Researcher: The target is ribonuclease VapC from Halobacteria, possibly just one domain of it: MKLLDTTFLIHYWAGREAVADYLEQHDESEFVTTTLNIKEIAVGRVMQERLNPHEIRSIFGWTTTIPFRSEHAFAAGELEAELRRNTDLNRDKINSLAGDLLIGAVARVEGATIVTRNTDDFRLLDGVAVDTY

The starting binder is an antibody Fv: VH: QVQLVQSGAEVKKPGASVKVSCKGSGYTFTNNYIHWVRQAPGQRLEWIGEIGPKNGETKYNQKFKGRVTLTVDISASTAYMELSSLRSEDTAVYYCARANPVRGFSIWGQGTLVTVSS VL: DVVMTQSPLSLPVTPGEPASISCRSSQSLQGGFPFNRLNWYLQKPGQSPQLLIYGITRRFSGVPDRFSGSGSGTDFTLKISRVEAEDVGVYYCMQYAHTPATFGQGTKVEIK

Here is the predicted structure of the unmutated complex.
Amino acid sequence: MKLLDTTFLIHYWAGREAVADYLEQHDESEFVTTTLNIKEIAVGRVMQERLNPHEIRSIFGWTTTIPFRSEHAFAAGELEAELRRNTDLNRDKINSLAGDLLIGAVARVEGATIVTRNTDDFRLLDGVAVDTY
Amino acid sequence: QVQLVQSGAEVKKPGASVKVSCKGSGYTFTNNYIHWVRQAPGQRLEWIGEIGPKNGETKYNQKFKGRVTLTVDISASTAYMELSSLRSEDTAVYYCARANPVRGFSIWGQGTLVTVSS
Amino acid sequence: DVVMTQSPLSLPVTPGEPASISCRSSQSLQGGFPFNRLNWYLQKPGQSPQLLIYGITRRFSGVPDRFSGSGSGTDFTLKISRVEAEDVGVYYCMQYAHTPATFGQGTKVEIK
């Protein structure tokens, strides 16, 4: 199971070759994203006065969108607590990871590998498998 | 390996119905639309319709609307095409194909010959 | 419906010589989706269609490099740099940028 992060989805919409290559190399894989990632796409579309939910569903209809659930919230709490116990990280860094932390929690609970260009931030999250493209 | 395996050849009389199966393996069946395409002898390929296995959402070529029904059985990883009120011009090889978001129809079933004769 | 028109419809070739197949769509295939939705298929005698080229230019896995695709908008071309005996069959262009998906008439490639 591959969890596609927001930047991957944006690059897919833009038709980037690296995304095409990744999807071809992993054609047998289940591809998922989260309602959190879709929200981030929607923010960009609203800012451009171009939001169309039907278009978003059509463009990404080949993915399964996982809703953020209570079990993900508990996992996110565990991940954040672990980050706060890490003496090498300050609160500003932890706060900057707020979105990644929620997505990482979904990945950890669902047993998914996160596919991202932001490997460094996701690798701070214990028990979260990370892949790049 | 990703593959689609179809049910065997069928011989039907005019007015009957036929139901062709298409079993997917080697991938998560619900991730991809299944398309149906037919080819009458000596003719070009003709798109019949599509079904999204996760939500059962269908689109049909208007030419077949009212006579064709696409369904899925998720637990069996199998898509079905049922064509009713068969006529001799429905004699064709019927294919299923899996849609990939980049490649389109890259994986095809082996085809199912349906012969309609009196 | 988008009409796909192939030329020629019959293409006898001598092995080792090049071949070129044209495909024209009645509407532009650009826009609406992230990747180009124009493919080429080979149907060998008695077989299901097999993908050769997807996205106008991209070779499918295992397809020899003698096959290449080009074009944009409404005009597309499949080229075979050196035809081999195994290349005989009917070649189809297909669009799925617009619903319904539609195929060209086919180009029958055969050995002289």

Where does it sit?

Modeller: All structures and binding outcomes here are computed estimates, and none has been measured. Numbering is sequential along each chain, and I mark binder residues heavy or light. Heavy CDR3 and light CDR1 cover a hydrophobic patch of target Tyr12, Trp13, Ala20, Leu23, Ile59 and Trp62. Binder arginines pair with an acidic strip of target Glu17, Asp21, Glu24 and Asp27, while heavy Lys54 reaches target Thr63 and Thr64.

Researcher: Take heavy asparagine 31 to glutamine with heavy proline 101 to lysine. The asparagine rests against target Glu30, the proline against target Tyr12 and Trp62. Is binding preserved in this variant?

Modeller: No, predicted binding is greatly reduced, and the starting design remains the parent. The variant cannot be placed reliably on the target, so there are no contacts to interpret. A charge between two aromatic rings may be costly, but the substitutions cannot be judged separately.

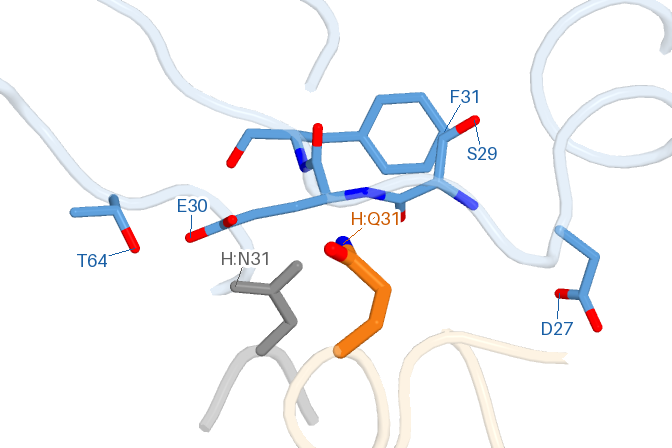
Heavy asparagine 31 to glutamine near target Ser29, Glu30 and Phe31, with the old side chain gray, the new one orange and target residues blue. In every panel, a dashed line is a polar contact in that particular model; the text follows the consensus of the predictions, so the two can differ.

Researcher: What's the likely effect of heavy glycine 26 to alanine? This CDR1 glycine only grazes target Glu28.

Modeller: Likely a gain in predicted binding, so this becomes the parent. The alanine makes no lasting target contact. Nearby, heavy Tyr27 and Thr30 meet target Glu28 and Glu30, and heavy Asn31 hydrogen-bonds to the target Phe31 backbone, although heavy Thr28 and Lys54 each lose a contact. Alanine is less flexible than glycine and may favor a useful loop shape.

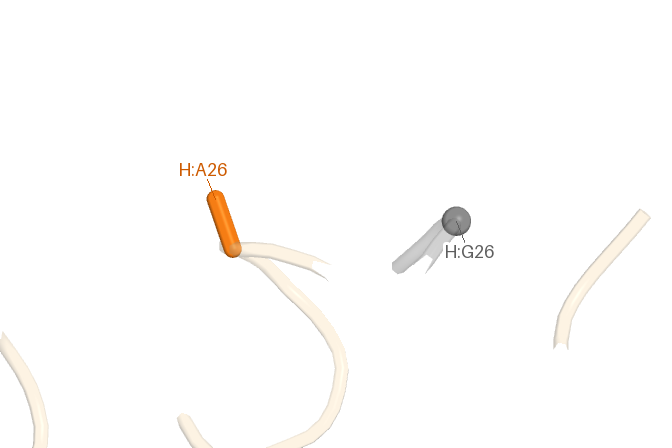
Heavy glycine 26 to alanine, with the old binder laid onto the new pose and no target residue close enough to draw.

Researcher: Light Phe33 touches target Ile59, and light Pro34 touches target Tyr12, Trp13 and Ile59. Is binding better after light phenylalanine 33 to threonine with light proline 34 to glycine, or not?

Modeller: Not better; it's predicted to be about unchanged, and the parent stays. The threonine lies against target Trp13 and Ile59, and the backbones of light Gly32 and Gly34 hydrogen-bond to that tryptophan. These bonds may offset the missing rings and a lost hydrogen bond from light Tyr54 to target Glu24.

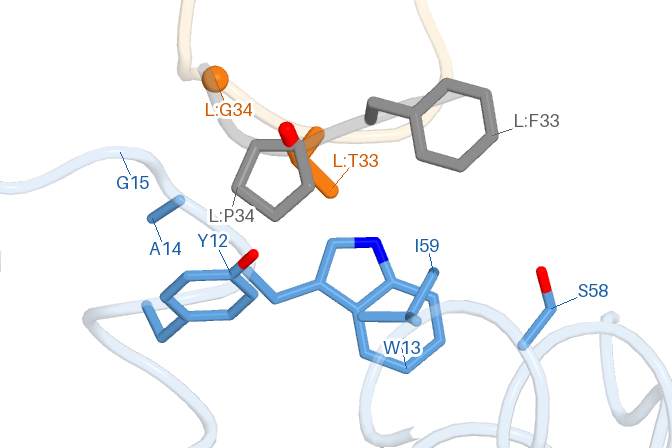
Light phenylalanine 33 to threonine and proline 34 to glycine, beside target Tyr12, Trp13 and Ile59.

Researcher: Pair light phenylalanine 33 to threonine with heavy asparagine 100 to histidine. That CDR3 asparagine hydrogen-bonds to target Asp27. Is binding preserved?

Modeller: Preserved and improved, by prediction, and both substitutions carry forward. The histidine keeps the bond to target Asp27 and adds packing against target Leu23. The threonine only brushes target Ile59, and heavy Val2 leaves target Glu28. A polar ring plausibly suits this border between acidic and hydrophobic surfaces, though neither substitution is isolated.

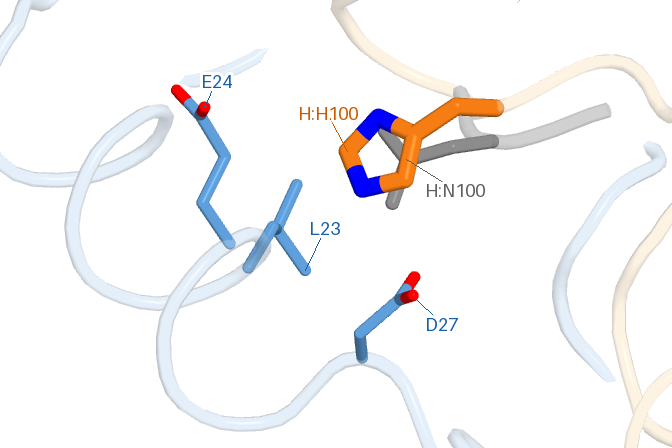
Heavy asparagine 100 to histidine, with target Leu23, Glu24 and Asp27.

Researcher: Light Gly32 skims target Trp13, Glu55 and Ile59. What's the likely effect of light glycine 32 to tyrosine?

Modeller: Likely no real change in computed binding, so the parent is kept. The tyrosine finds no stable partner on the target, which may be why its extra surface adds nothing.

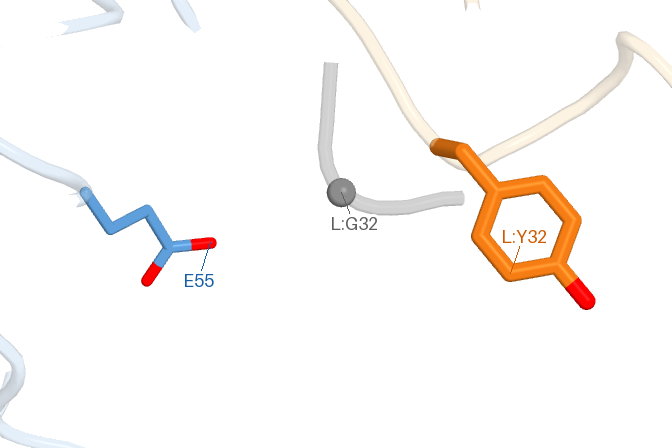
Light glycine 32 to tyrosine, with target Glu55.

Researcher: Heavy Gly52, in CDR2, has no consistent target contact. Is binding better after heavy glycine 52 to asparagine, or not?

Modeller: Better, yes, in the prediction, and this is the new parent. The asparagine just reaches target Gly61, while heavy Lys54 gains a hydrogen bond to the target Trp62 backbone and packing against target Thr63. Heavy Tyr27 and Asn31 lose contacts. The benefit may be indirect, through better seating of CDR2.

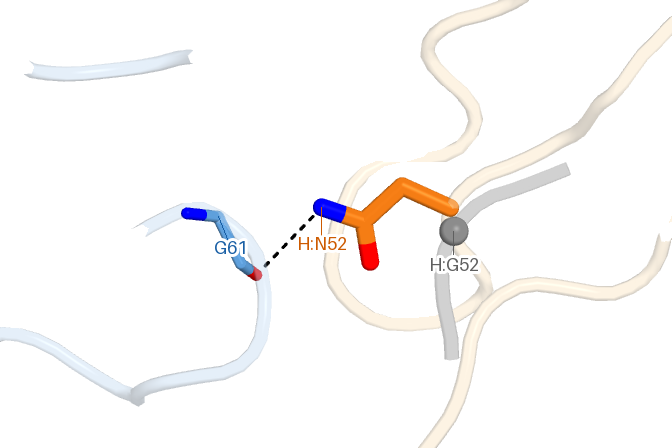
Heavy glycine 52 to asparagine, beside target Gly61.

Researcher: Consider light proline 34 to glycine alone, where the proline lies against target Tyr12, Trp13 and Ile59. Is binding preserved?

Modeller: Yes, essentially preserved as modelled, and the parent keeps proline. Glycine again forms a backbone-to-backbone hydrogen bond with target Trp13, which light Thr33 now also touches, and arginine contacts along the acidic strip rearrange. Backbone bonding seems able to stand in for the proline's packing.

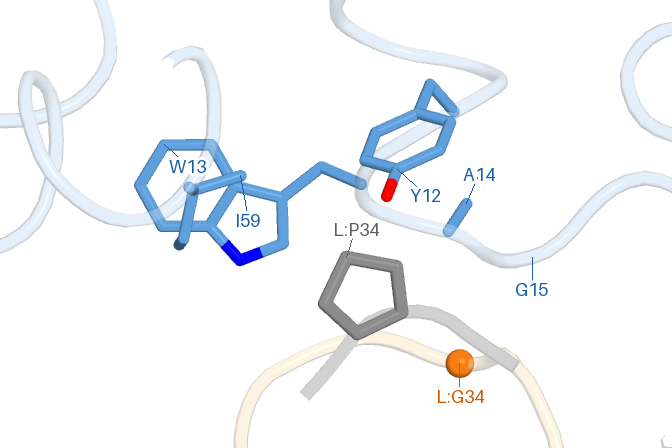
Light proline 34 to glycine, with target Tyr12, Trp13 and Ile59.

Researcher: Heavy Val102 sits on target Ala20 and Leu23. What's the likely effect of heavy valine 102 to arginine?

Modeller: Likely a large loss in predicted binding, so valine stays. Arginine still touches target Ala20 and even forms a salt bridge with target Glu24, but gives up target Leu23. This nonpolar helix face probably suits a compact hydrophobic side chain, whose fit an extra charge pair cannot replace.

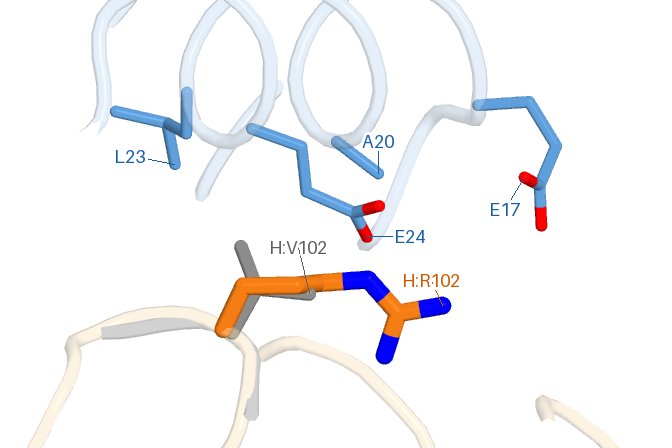
Heavy valine 102 to arginine, with target Glu17, Ala20, Leu23 and Glu24.

Researcher: Heavy Pro101 contacts target Tyr12 and Trp62, and its backbone hydrogen-bonds to that tyrosine. Is binding better after heavy proline 101 to tyrosine, or not?

Modeller: Not better; computed binding is about level, and the parent stands. The new residue keeps the backbone bond, lies against target Leu23, Phe31 and Trp62, and hydrogen-bonds to target Asp27 and the Glu28 backbone. However, packing against target Tyr12 goes, as does the bond from heavy Lys54 to target Trp62. The gains and losses may cancel.

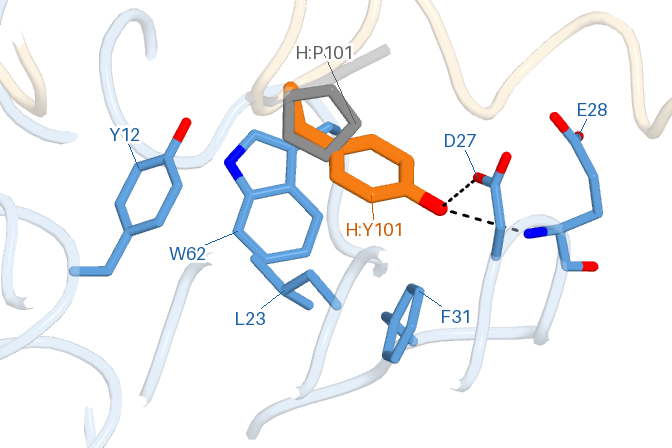
Heavy proline 101 to tyrosine, among target Tyr12, Leu23, Asp27, Glu28, Phe31 and Trp62.

Researcher: Heavy Lys54 bonds to the target Trp62 backbone and runs along target Thr63 and Thr64. Is binding preserved with heavy lysine 54 to histidine?

Modeller: No, it's predicted to be reduced, and lysine stays. Histidine retains those contacts and adds a hydrogen bond to target Thr64, and heavy CDR1 gains contacts too, so the local picture doesn't explain the drop. Elsewhere, light Arg58 loses its salt bridges to target Asp21 and Glu24. That, or less positive charge facing an acidic target, may contribute.

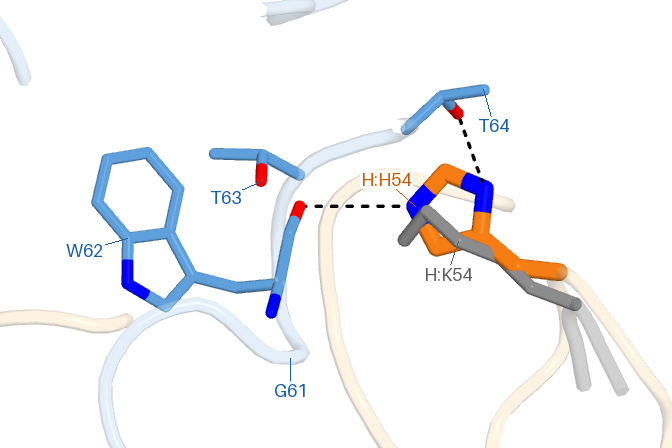
Heavy lysine 54 to histidine, beside target Gly61, Trp62, Thr63 and Thr64.

Researcher: Heavy Asn31 now makes only glancing contact with target Glu28, Ser29, Glu30 and Trp62. What's the likely effect of heavy asparagine 31 to arginine?

Modeller: Likely no real change in modelled binding, and it isn't carried forward. Arginine hydrogen-bonds to the target Glu28 backbone and rests on target Ser29 and Glu30. It forms no salt bridge with either glutamate, which may limit the value of its charge.

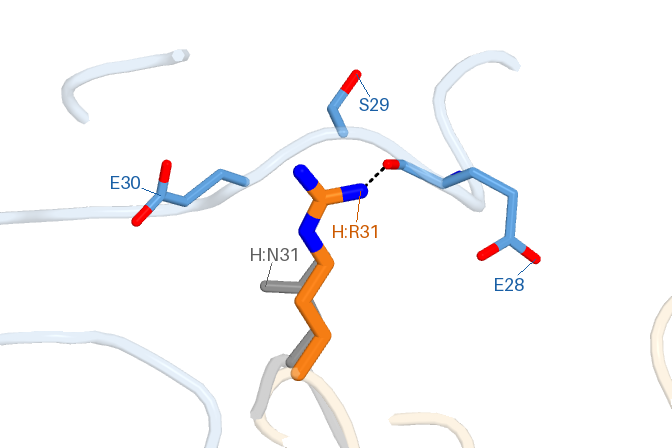
Heavy asparagine 31 to arginine, with target Glu28, Ser29 and Glu30.

Researcher: Heavy Tyr33 covers target Gly61, and light Pro34 meets target Tyr12, Trp13 and Ile59. Is binding better after heavy tyrosine 33 to leucine with light proline 34 to phenylalanine, or not?

Modeller: It's predicted to be worse, so neither is kept. Leucine scarcely reaches target Gly61, and phenylalanine holds only target Ile59. New contacts from heavy Pro101 to target Leu23 and light Arg37 to target Tyr12 apparently don't compensate. Lost packing at either substituted position could be responsible.

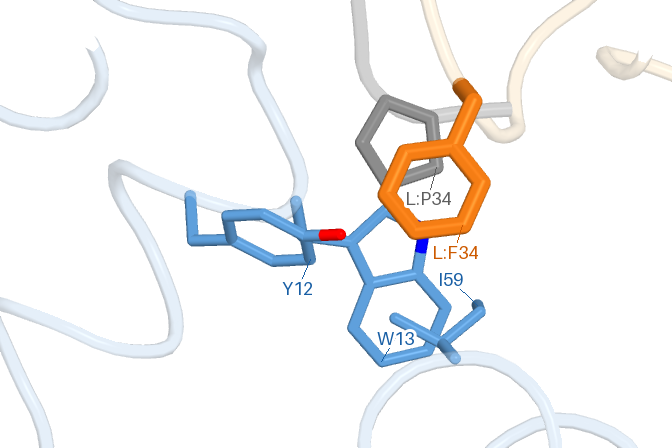
Light proline 34 to phenylalanine, with target Tyr12, Trp13 and Ile59.

Researcher: Combine heavy tyrosine 33 to leucine with heavy lysine 54 to glutamate. Both old residues contact the target stretch from Gly61 to Thr64. Is binding preserved?

Modeller: No, computed binding is reduced, and the parent remains. Leucine has no persistent contact, and glutamate only grazes target Thr64, although heavy Pro101 again gains target Leu23. The hold on this stretch appears to loosen, and the acidic target may repel glutamate, but each substitution's share is unknown.

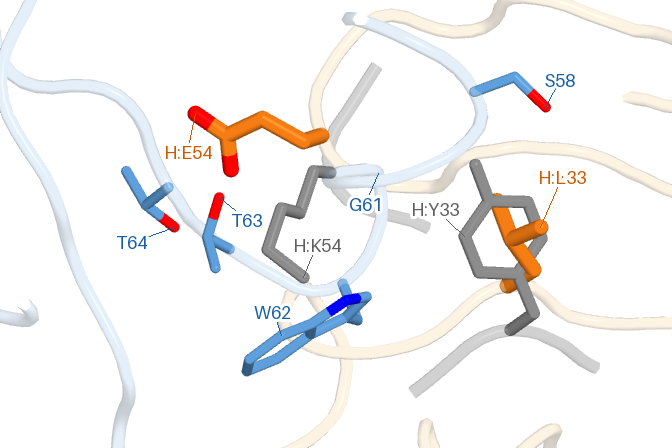
Heavy tyrosine 33 to leucine and lysine 54 to glutamate, near target Gly61, Trp62, Thr63 and Thr64.

Researcher: In this parent, heavy His100 lightly touches target Leu23, Glu24 and Asp27, and heavy Val102 sits on target Ala20 and Leu23. What's the likely effect of heavy histidine 100 to isoleucine with heavy valine 102 to arginine?

Modeller: Likely a large loss in predicted binding, so the parent is retained. The binder shifts, leaving arginine against target Gly15 and isoleucine just brushing target Glu24. Heavy Thr28 and Asn31 gain contacts, but heavy Tyr33 loses its packing and heavy Lys54 and Pro101 lose their hydrogen bonds. The arginine is very damaging alone and could account for this; the isoleucine's part is unclear.

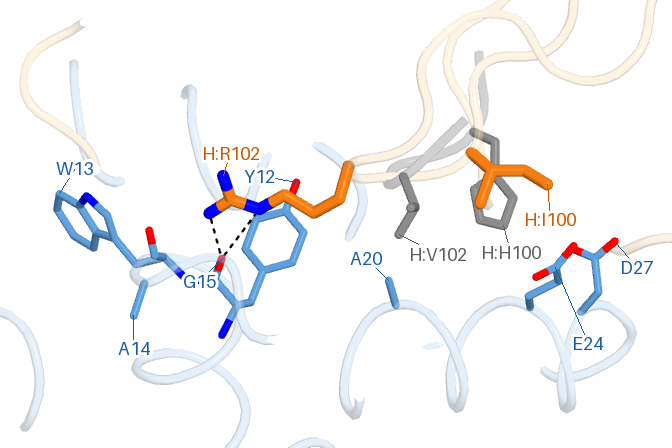
Heavy histidine 100 to isoleucine and valine 102 to arginine, with target Tyr12, Gly15, Ala20, Glu24 and Asp27.

Researcher: Light Phe35 lies against target Tyr12, Gly15 and Ala20. Is binding better after light phenylalanine 35 to aspartate, or not?

Modeller: No, it's expected to be worse, and phenylalanine stays. Aspartate trades that packing for a backbone-to-backbone hydrogen bond with target Trp13. Light Thr33 and Arg37 gain contacts, while heavy Lys54 leaves target Thr63. A small charged group is probably poor cover for this nonpolar surface.

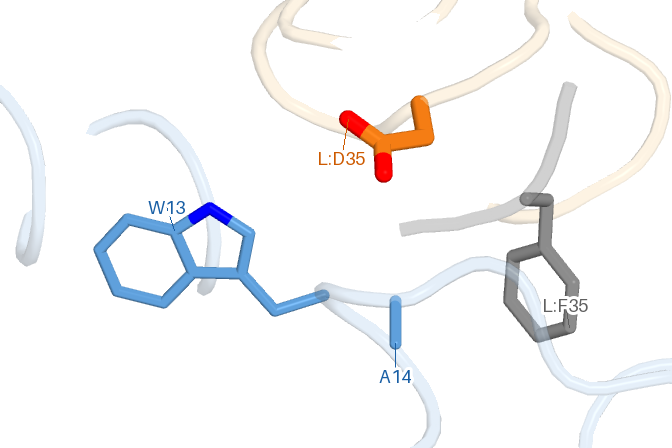
Light phenylalanine 35 to aspartate near target Trp13 and Ala14, with the old binder laid onto the new pose.

Researcher: Which design ranks best overall?

Modeller: The one carrying heavy glycine 26 to alanine, heavy glycine 52 to asparagine, heavy asparagine 100 to histidine and light phenylalanine 33 to threonine. Its predicted binding is far better than the starting design's, and its interface is modelled with confidence.

Its sequence is: VH: QVQLVQSGAEVKKPGASVKVSCKGSAYTFTNNYIHWVRQAPGQRLEWIGEINPKNGETKYNQKFKGRVTLTVDISASTAYMELSSLRSEDTAVYYCARAHPVRGFSIWGQGTLVTVSS VL: DVVMTQSPLSLPVTPGEPASISCRSSQSLQGGTPFNRLNWYLQKPGQSPQLLIYGITRRFSGVPDRFSGSGSGTDFTLKISRVEAEDVGVYYCMQYAHTPATFGQGTKVEIK

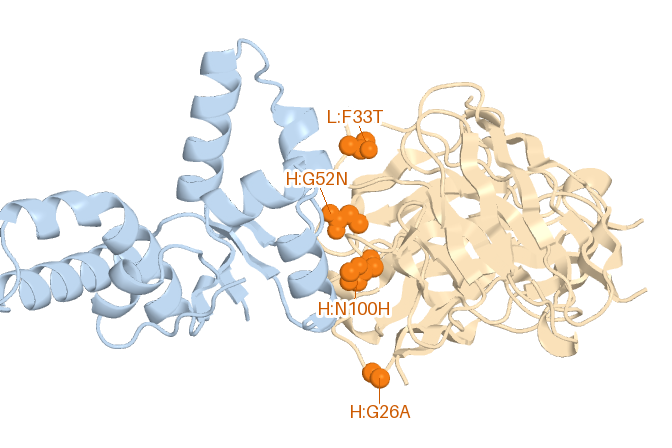
The whole final complex, with the target pale blue, the binder pale orange and side chains that differ from the start as orange spheres.

Researcher: So what does this target want from a binder?

Modeller: The predictions favor a hydrophobic center: compact heavy Val102 on target Ala20 and Leu23, aromatic light Phe35 by target Tyr12, and proline or tyrosine at heavy 101 against target Trp62. Light 34 can pack as proline or bond through its backbone as glycine.

Around that center, the best model has heavy Arg98, heavy Arg103 and light Arg58 pairing with target carboxylates, light Tyr54 bonding to target Glu24, and heavy Tyr33 and Lys54 holding target Gly61 to Thr64. Alanine at heavy 26 and asparagine at heavy 52 are favored, perhaps for shaping their loops, while heavy His100 and light Thr33 are supported as a pair.

The predictions argue against arginine at heavy 102, aspartate at light 35 and histidine at heavy 54, even though each makes a new polar contact. Lysine at heavy 101, leucine at heavy 33, glutamate at heavy 54 and phenylalanine at light 34 are suspect, but only from paired substitutions. Overall, they favor preserving the central packing over adding bulk or contacts at the rim.